Scientist: This site on an HTH domain-containing protein from Clostridioides mixes exposed hydrophobic side chains with lysines and arginine. How can a nanobody cover the greasy surface while accommodating the positive charges?

The target sequence is: MGKIDNAFKIIMLLKKNEILKTSEISNKLNISERQVKEYARQLRLAGIDIKSRPGSAGGYYIEQCPFCNRGKIL

The starting nanobody is: QVQLVESGGGLVQAGGSLRLSCAASGSISNFLFLGWYRQAPGKERELVAAIEILGGTNYADSVKGRFTISRDNAKNTVYLQMNSLKPEDTAVYYCNFGRLTYRSGEIRNDEYWGKGTPVTVSS

Co-folded model of the target and the binder:
């Protein structure tokens, strides 16, 4: 129950924000940074294209709607 | 498991309107994707309209201005209002609902499809 809620909230946060650091997601959801990284890993395995950019200005982001790669919407 | 039942299809003359409904057996509040696809005979299935998770909508260029997607969370139902129908809108229309589930220790992106409702637009 809580795992799906947190995974959903991560997607919502990344849709609302251009990019978020691991620490920002951790603080917003009140979960550890290790948990954030594990959620990102599991979401990627589920086919949600969560990207990461390294460095001090980096973080997690979503470039496209996770479902727009289904094809025919312009 | 969520079951989807489409209704509202049928035969209509060009210029007419139809409202498609997709009733879900469970909550649609936590969707990742709520959408309508269509498939005409001999053609690939194409996305017609979608509601994304923050409430934004997307439409195929061929239906913009004529079709409107909406939802009623209290009824667990998604609608497609189709106005100014053209013969090229003739297809079987399918609703599609996607959400995250937790199964076998994994997060999954589960998709659910209706059986389809045929729409025929005569000239």
């Amino acid at each position: 129950m809580g795992k799906i809620d947190n995974a959903f909230k991560i997607i919502m946060l990344l849709k609302k924000n251009e990019i978020l650091k691991t620490s920002e997601i951790s603080n917003k959801l009140n979960i550890s940074e290790r948990q954030v990284k594990e959620y990102a890993r599991q979401l990627r395995l589920a086919g949600i294209d969560i990207k990461s950019r390294p460095g001090s200005a980096g973080g997690y982001y979503i470039e496209q709607c996770p479902f727009c790669n289904r094809g025919k919407i312009l | 498991q969520v079951q989807l039942v489409e209704s509202g299809g049928g035969l209509v003359q060009a210029g007419g309107s139809l409202r498609l409904s997709c009733a879900a057996s469970g909550s649609i509040s936590n969707f990742l994707f709520l959408g309508w696809y269509r498939q005409a005979p001999g053609k690939e299935r194409e996305l017609v309209a979608a509601i994304e998770i923050l409430g934004g909508t997307n439409y195929a260029d061929s239906v913009k201005g004529r079709f409107t997607i909406s939802r009623d969370n209290a009824k667990n139902t998604v609608y497609l209002q189709m106005n100014s129908l053209k013969p090229e809108d003739t297809a079987v229309y399918y609703c599609n609902f996607g959400r995250l589930t937790y199964r076998s220790g994994e997060i999954r992106n589960d998709e659910y499809w209706g059986k389809g409702t045929p729409v025929t637009v005569s000239s």

Colleague: The structures and binding effects discussed here are all computed, and none is measured in a laboratory. Each variant is compared with the parent sequence, the best design up to that point.

Scientist: Binder F33, in CDR1, rests against target F67. What does F33Y do?

Colleague: It ranks about the same, so F33 stays. The tyrosine keeps that contact and hydrogen-bonds to target R70, but binder I53 loses target K15, which may offset the gain.

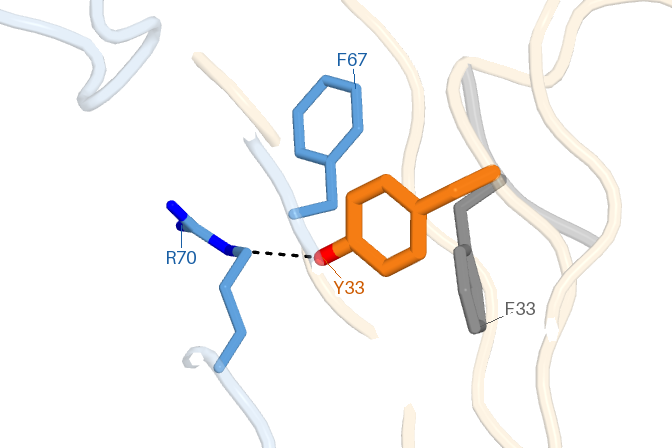
F33Y beside target F67 and R70, with the old side chain gray, the new one orange and target residues blue. In every panel, a dashed line is a polar contact in that particular model; a bond that most other predictions lack is treated as absent in the text.

Scientist: What about F31S+E52R+I53V? Binder F31 grazes target F8, E52 forms a salt bridge with target K15, and I53 contacts target I11, M12 and K15.

Colleague: The modelled interface improves, and this becomes the parent sequence. In a shifted pose, R52 meets target L74 and hydrogen-bonds to the backbone of target G71. V53 covers target F8 and I11 while its backbone bonds to K15, and S31 remains marginal. The new seating may fit better, but no single change can take the credit.

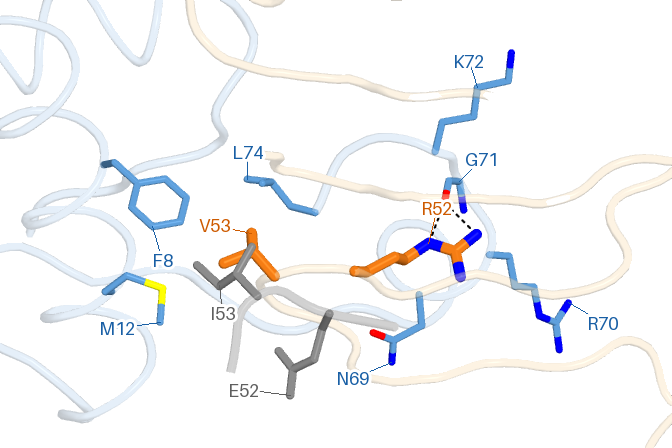
I53V and E52R near target F8, M12, G71 and L74.

Scientist: In CDR3, I107 lies against target I4, Y39 and Q42, with a backbone hydrogen bond to Q42. Binder T101 and N109 only brush the target. How does T101L+I107N+N109G fare?

Colleague: It ranks far lower, with no reliable bound arrangement. Making position 107 polar plausibly costs hydrophobic contact, though the other changes could contribute.

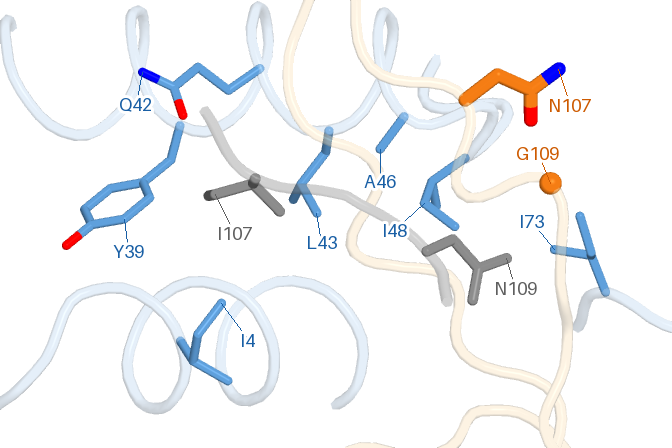
I107N and N109G overlaid on the earlier pose, near target I4, Y39, Q42 and A46.

Scientist: And L32K, where the binder's CDR1 leucine touches target F8 and L74?

Colleague: It is predicted to bind worse, and its placement is uncertain. Burying a charge against those nonpolar side chains is probably costly.

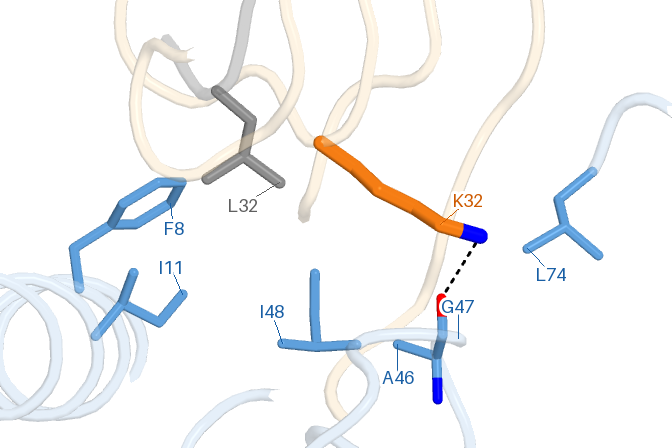
L32K near target F8, I11 and L74.

Scientist: I107V shortens the binder side chain that meets target I4, Y39 and Q42. What happens?

Colleague: The modelled interaction gets weaker. Valine touches target I4, A7 and Q42, but loses Y39 and the backbone bond to Q42. Isoleucine's extra reach seems to matter.

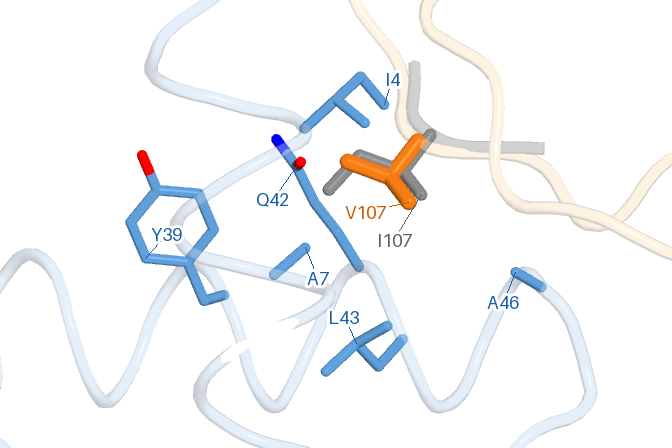
I107V among target I4, A7, Y39 and Q42.

Scientist: Binder L100 nestles against target I4, A7 and L43, sharing I4 with binder I107. What comes of L100F+I107L?

Colleague: That variant ranks far worse and has no dependable pose. Both positions stay hydrophobic, so shape is the likely problem, whether from the ring or the altered branching.

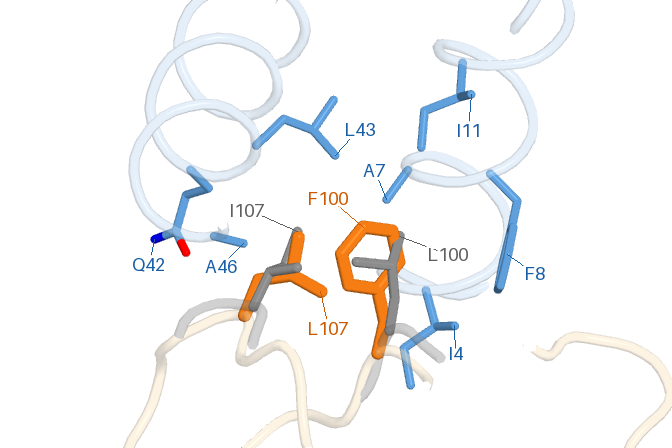
L100F and I107L near target I4, A7, Q42 and L43.

Scientist: Consider V53Y+R108F. Binder V53 sits on target F8 and I11, while R108 skims target A46.

Colleague: It is predicted to bind far worse, with no clear placement. Tyrosine may crowd position 53, but its effect cannot be separated from that of R108F.

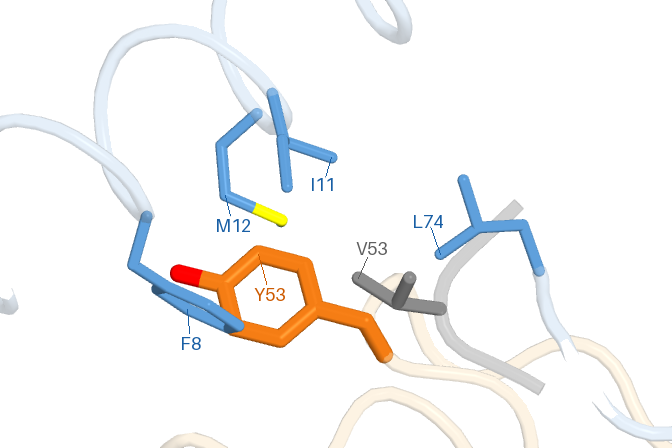
V53Y overlaid on the earlier pose, near target F8, I11 and M12.

Scientist: What does V53F alone do at that contact with target F8 and I11?

Colleague: The modelled interface deteriorates. The ring adds target M12, but binder L54 loses target I11, I62 and L74, and binder R52 comes close to the like charge of target K15. The extra bulk appears to displace its neighbours.

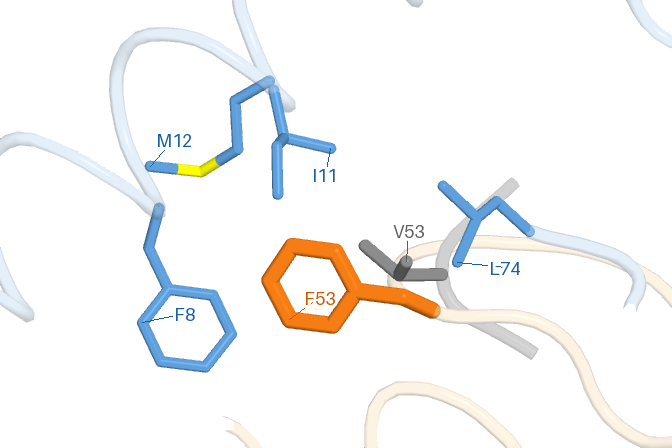
V53F beside target F8, I11, M12 and L74.

Scientist: V53R+Y102W changes that same valine and the binder tyrosine lying against target K3 and I4. How does it rank?

Colleague: Far lower, without a trustworthy pose. Arginine probably suits the hydrophobic patch near target K15 poorly, although this pair does not isolate it.

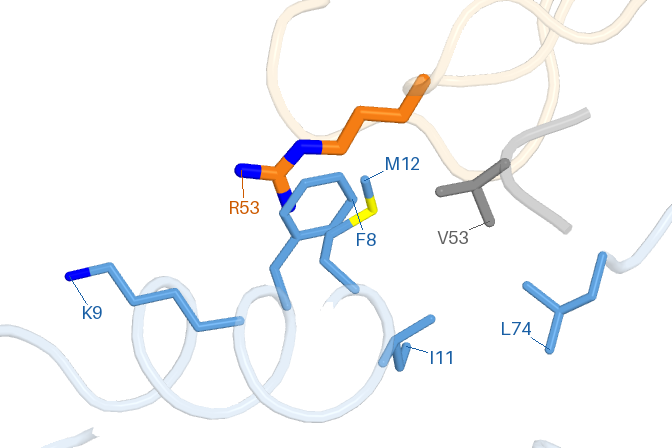
V53R overlaid on the earlier pose, near target F8, K9, I11 and M12.

Scientist: And L54V+L100Y+N109L? Binder L54 contacts target I11, K15, I62 and L74; L100 meets target I4, A7 and L43; N109 grazes target A46, I48 and I73.

Colleague: It ranks far worse, and no convincing complex emerges. Tyrosine may be too large at 100, and valine may lack reach at 54.

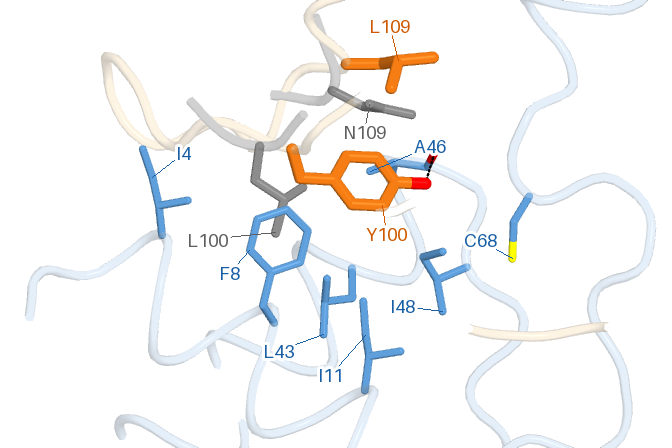
L100Y and N109L near target I4, L43, A46 and I48.

Scientist: Binder G105 lightly touches target Q42, and E111 now forms a salt bridge with target K72. What about G105T+E111Q?

Colleague: Predicted binding is far worse, and the pose is unresolved. Glutamine removes the bridging charge and threonine may restrict the loop, so either could be responsible.

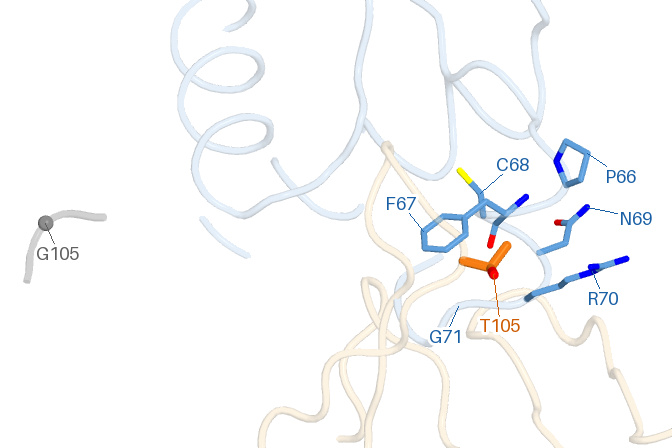
G105T overlaid on the earlier pose, with target P66 through G71 drawn.

Scientist: Binder G98 has no consistent contact with the target. What does G98R do?

Colleague: The modelled interaction gets stronger, and the change joins the parent sequence. R98 lies along target K72, while binder L32 gains target I11 and binder L54 trades target I11 for M12. Two positive side chains are an unlikely attraction, so the benefit may come from readjusted packing.

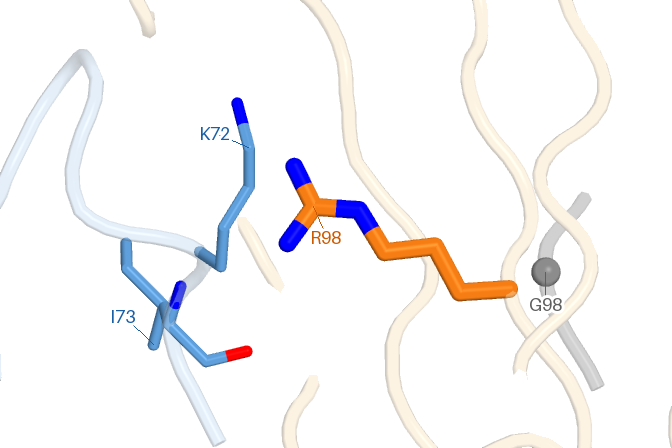
G98R beside target K72 and I73.

Scientist: How about S31W+R52G+Y59L? Binder S31 and Y59 graze target F8 and F67 respectively. R52 contacts target I73 and L74, hydrogen-bonding to the latter's backbone.

Colleague: It ranks lower. The pose moves, G52 scarcely reaches target L74, W31 still only grazes target F8, and L59 has no lasting contact. Losing the arginine's hold is a plausible but unisolated cause.

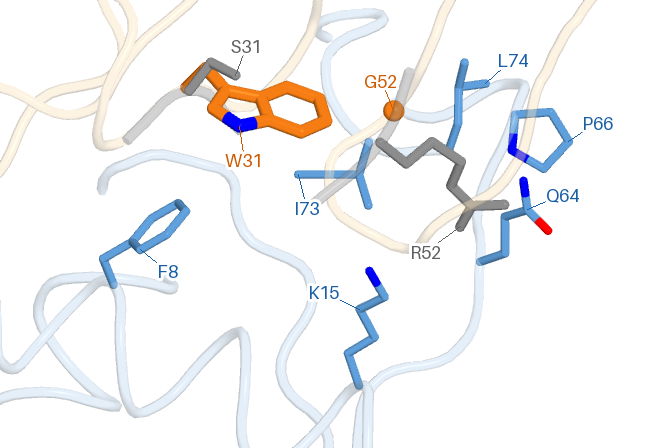
R52G and S31W near target F8, I73 and L74.

Scientist: Binder N30 touches target F8, and Y102 contacts target K3 and I4, with a hydrogen bond to K3. What follows from N30Y+Y102W?

Colleague: The ranking is essentially unchanged, so the parent sequence stays. Y30 adds target I4 and D5, hydrogen-bonding to D5, while W102 keeps its packing but loses the bond to target K3. These effects may cancel.

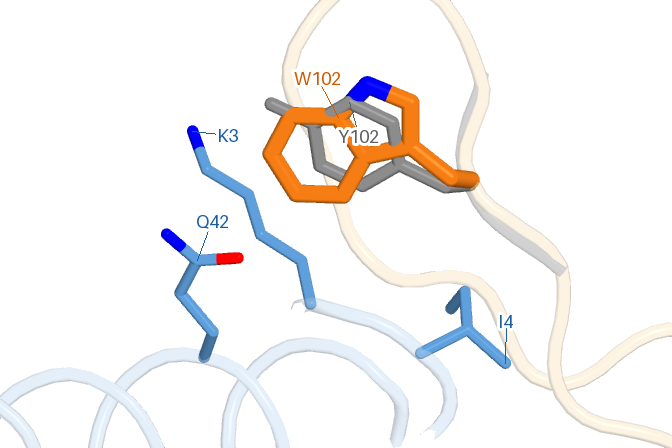
Y102W near target K3, I4 and Q42.

Scientist: And F33V+L100N? Binder F33 now rests on target I73, and L100 on target I4, A7, F8 and L43.

Colleague: It ranks far worse and cannot be placed reliably. Both changes remove hydrophobic surface, which probably explains it.

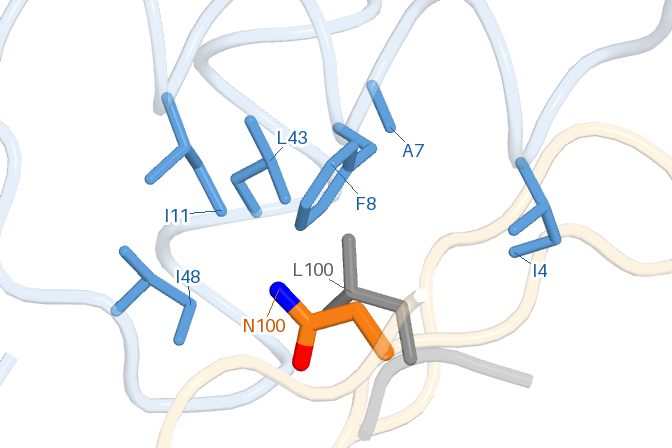
L100N overlaid on the earlier pose, among target I4, A7, F8 and L43.

Scientist: What about Y102L+N109V, with binder Y102 on target K3 and I4, and N109 now against target A46?

Colleague: It is predicted to bind better, and both changes are carried forward. L102 keeps target K3 and I4, and V109 reaches target I48. Target K3 also gains contact with binder I107 and a hydrogen bond to binder G105's backbone. The two aliphatic residues may together seat the loop more snugly.

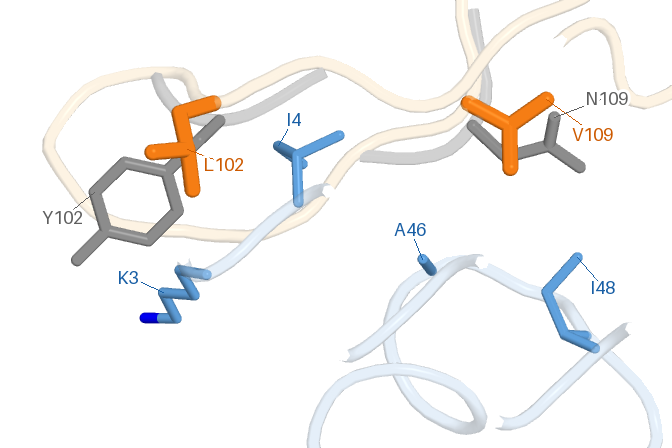
Y102L and N109V near target K3, I4, A46 and I48.

Scientist: Take N30Y+L100Y+T101M. Binder N30 meets target F8, L100 contacts target I4, A7, F8, I11 and L43, and T101 brushes target I4.

Colleague: It ranks far lower, with no credible pose. Crowding at 100 would fit the earlier aromatic variants there, though each includes other changes.

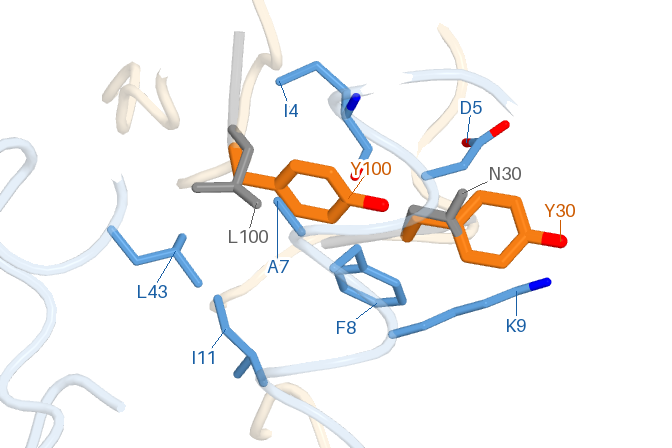
L100Y and N30Y near target I4, D5, F8 and L43.

Scientist: What does L100N alone do in that hydrophobic cluster on the target?

Colleague: The modelled interface deteriorates sharply, leaving no settled pose. This change is sufficient by itself, probably because a buried amide finds no hydrogen-bond partners there.

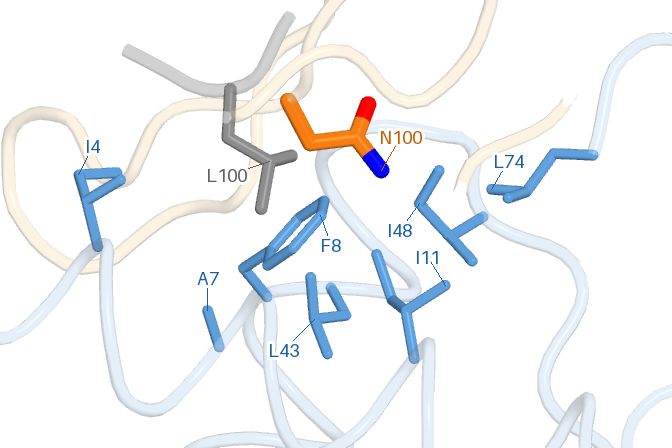
L100N among target I4, A7, F8, I11 and L43.

Scientist: And L100V, facing those same target residues?

Colleague: It ranks worse. Valine retains only target I4, suggesting that it is too short to fill the space.

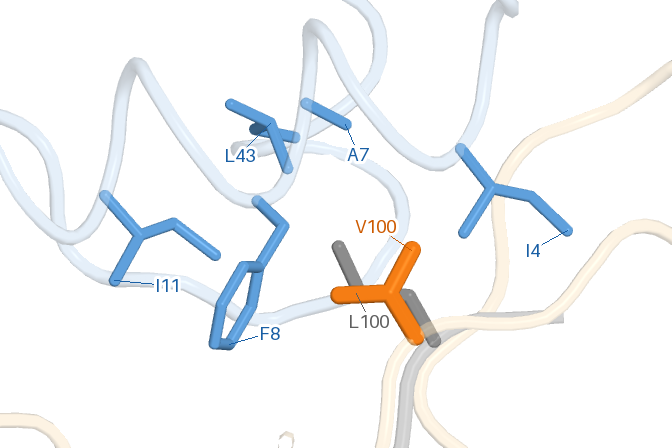
L100V among target I4, A7, F8, I11 and L43.

Scientist: Which design is best overall?

Colleague: The one carrying F31S+E52R+I53V+G98R+Y102L+N109V. It ranks far better than the start, and its interface is predicted with confidence.

Its sequence is: QVQLVESGGGLVQAGGSLRLSCAASGSISNSLFLGWYRQAPGKERELVAAIRVLGGTNYADSVKGRFTISRDNAKNTVYLQMNSLKPEDTAVYYCNFRRLTLRSGEIRVDEYWGKGTPVTVSS

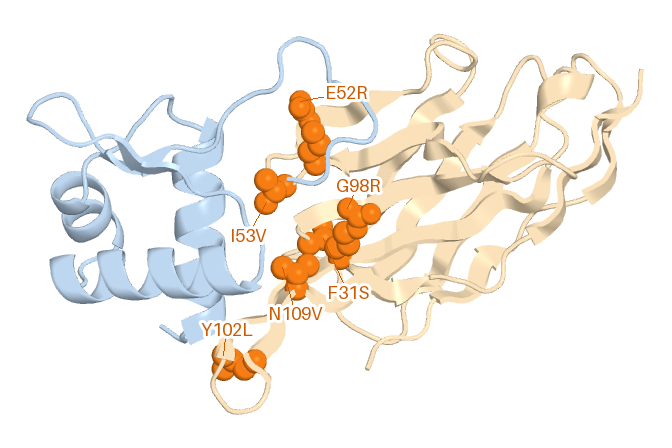
The final complex, with the target pale blue, the binder pale orange and side chains that differ from the start as orange spheres.

Scientist: So what does this target want from a binder?

Colleague: The predictions favor well-fitted aliphatic side chains on its helical face. Binder position 100 does best with leucine, against target I4, A7, F8, I11 and L43, and 107 with isoleucine, reaching target Y39 and Q42. Binder L32 and a compact V53 cover target F8 and I11, while binder L54 lies against target M12, K15 and K16.

Around that core, they favor binder R98, the pairing of L102 with V109, and keeping G105, whose backbone bonds to target K3. Support for binder R52, G105 and E111 comes only from combined changes. They disfavor a polar residue at 100, lysine at 32, shortening at 100 or 107, and aromatic bulk at 53 and probably 100.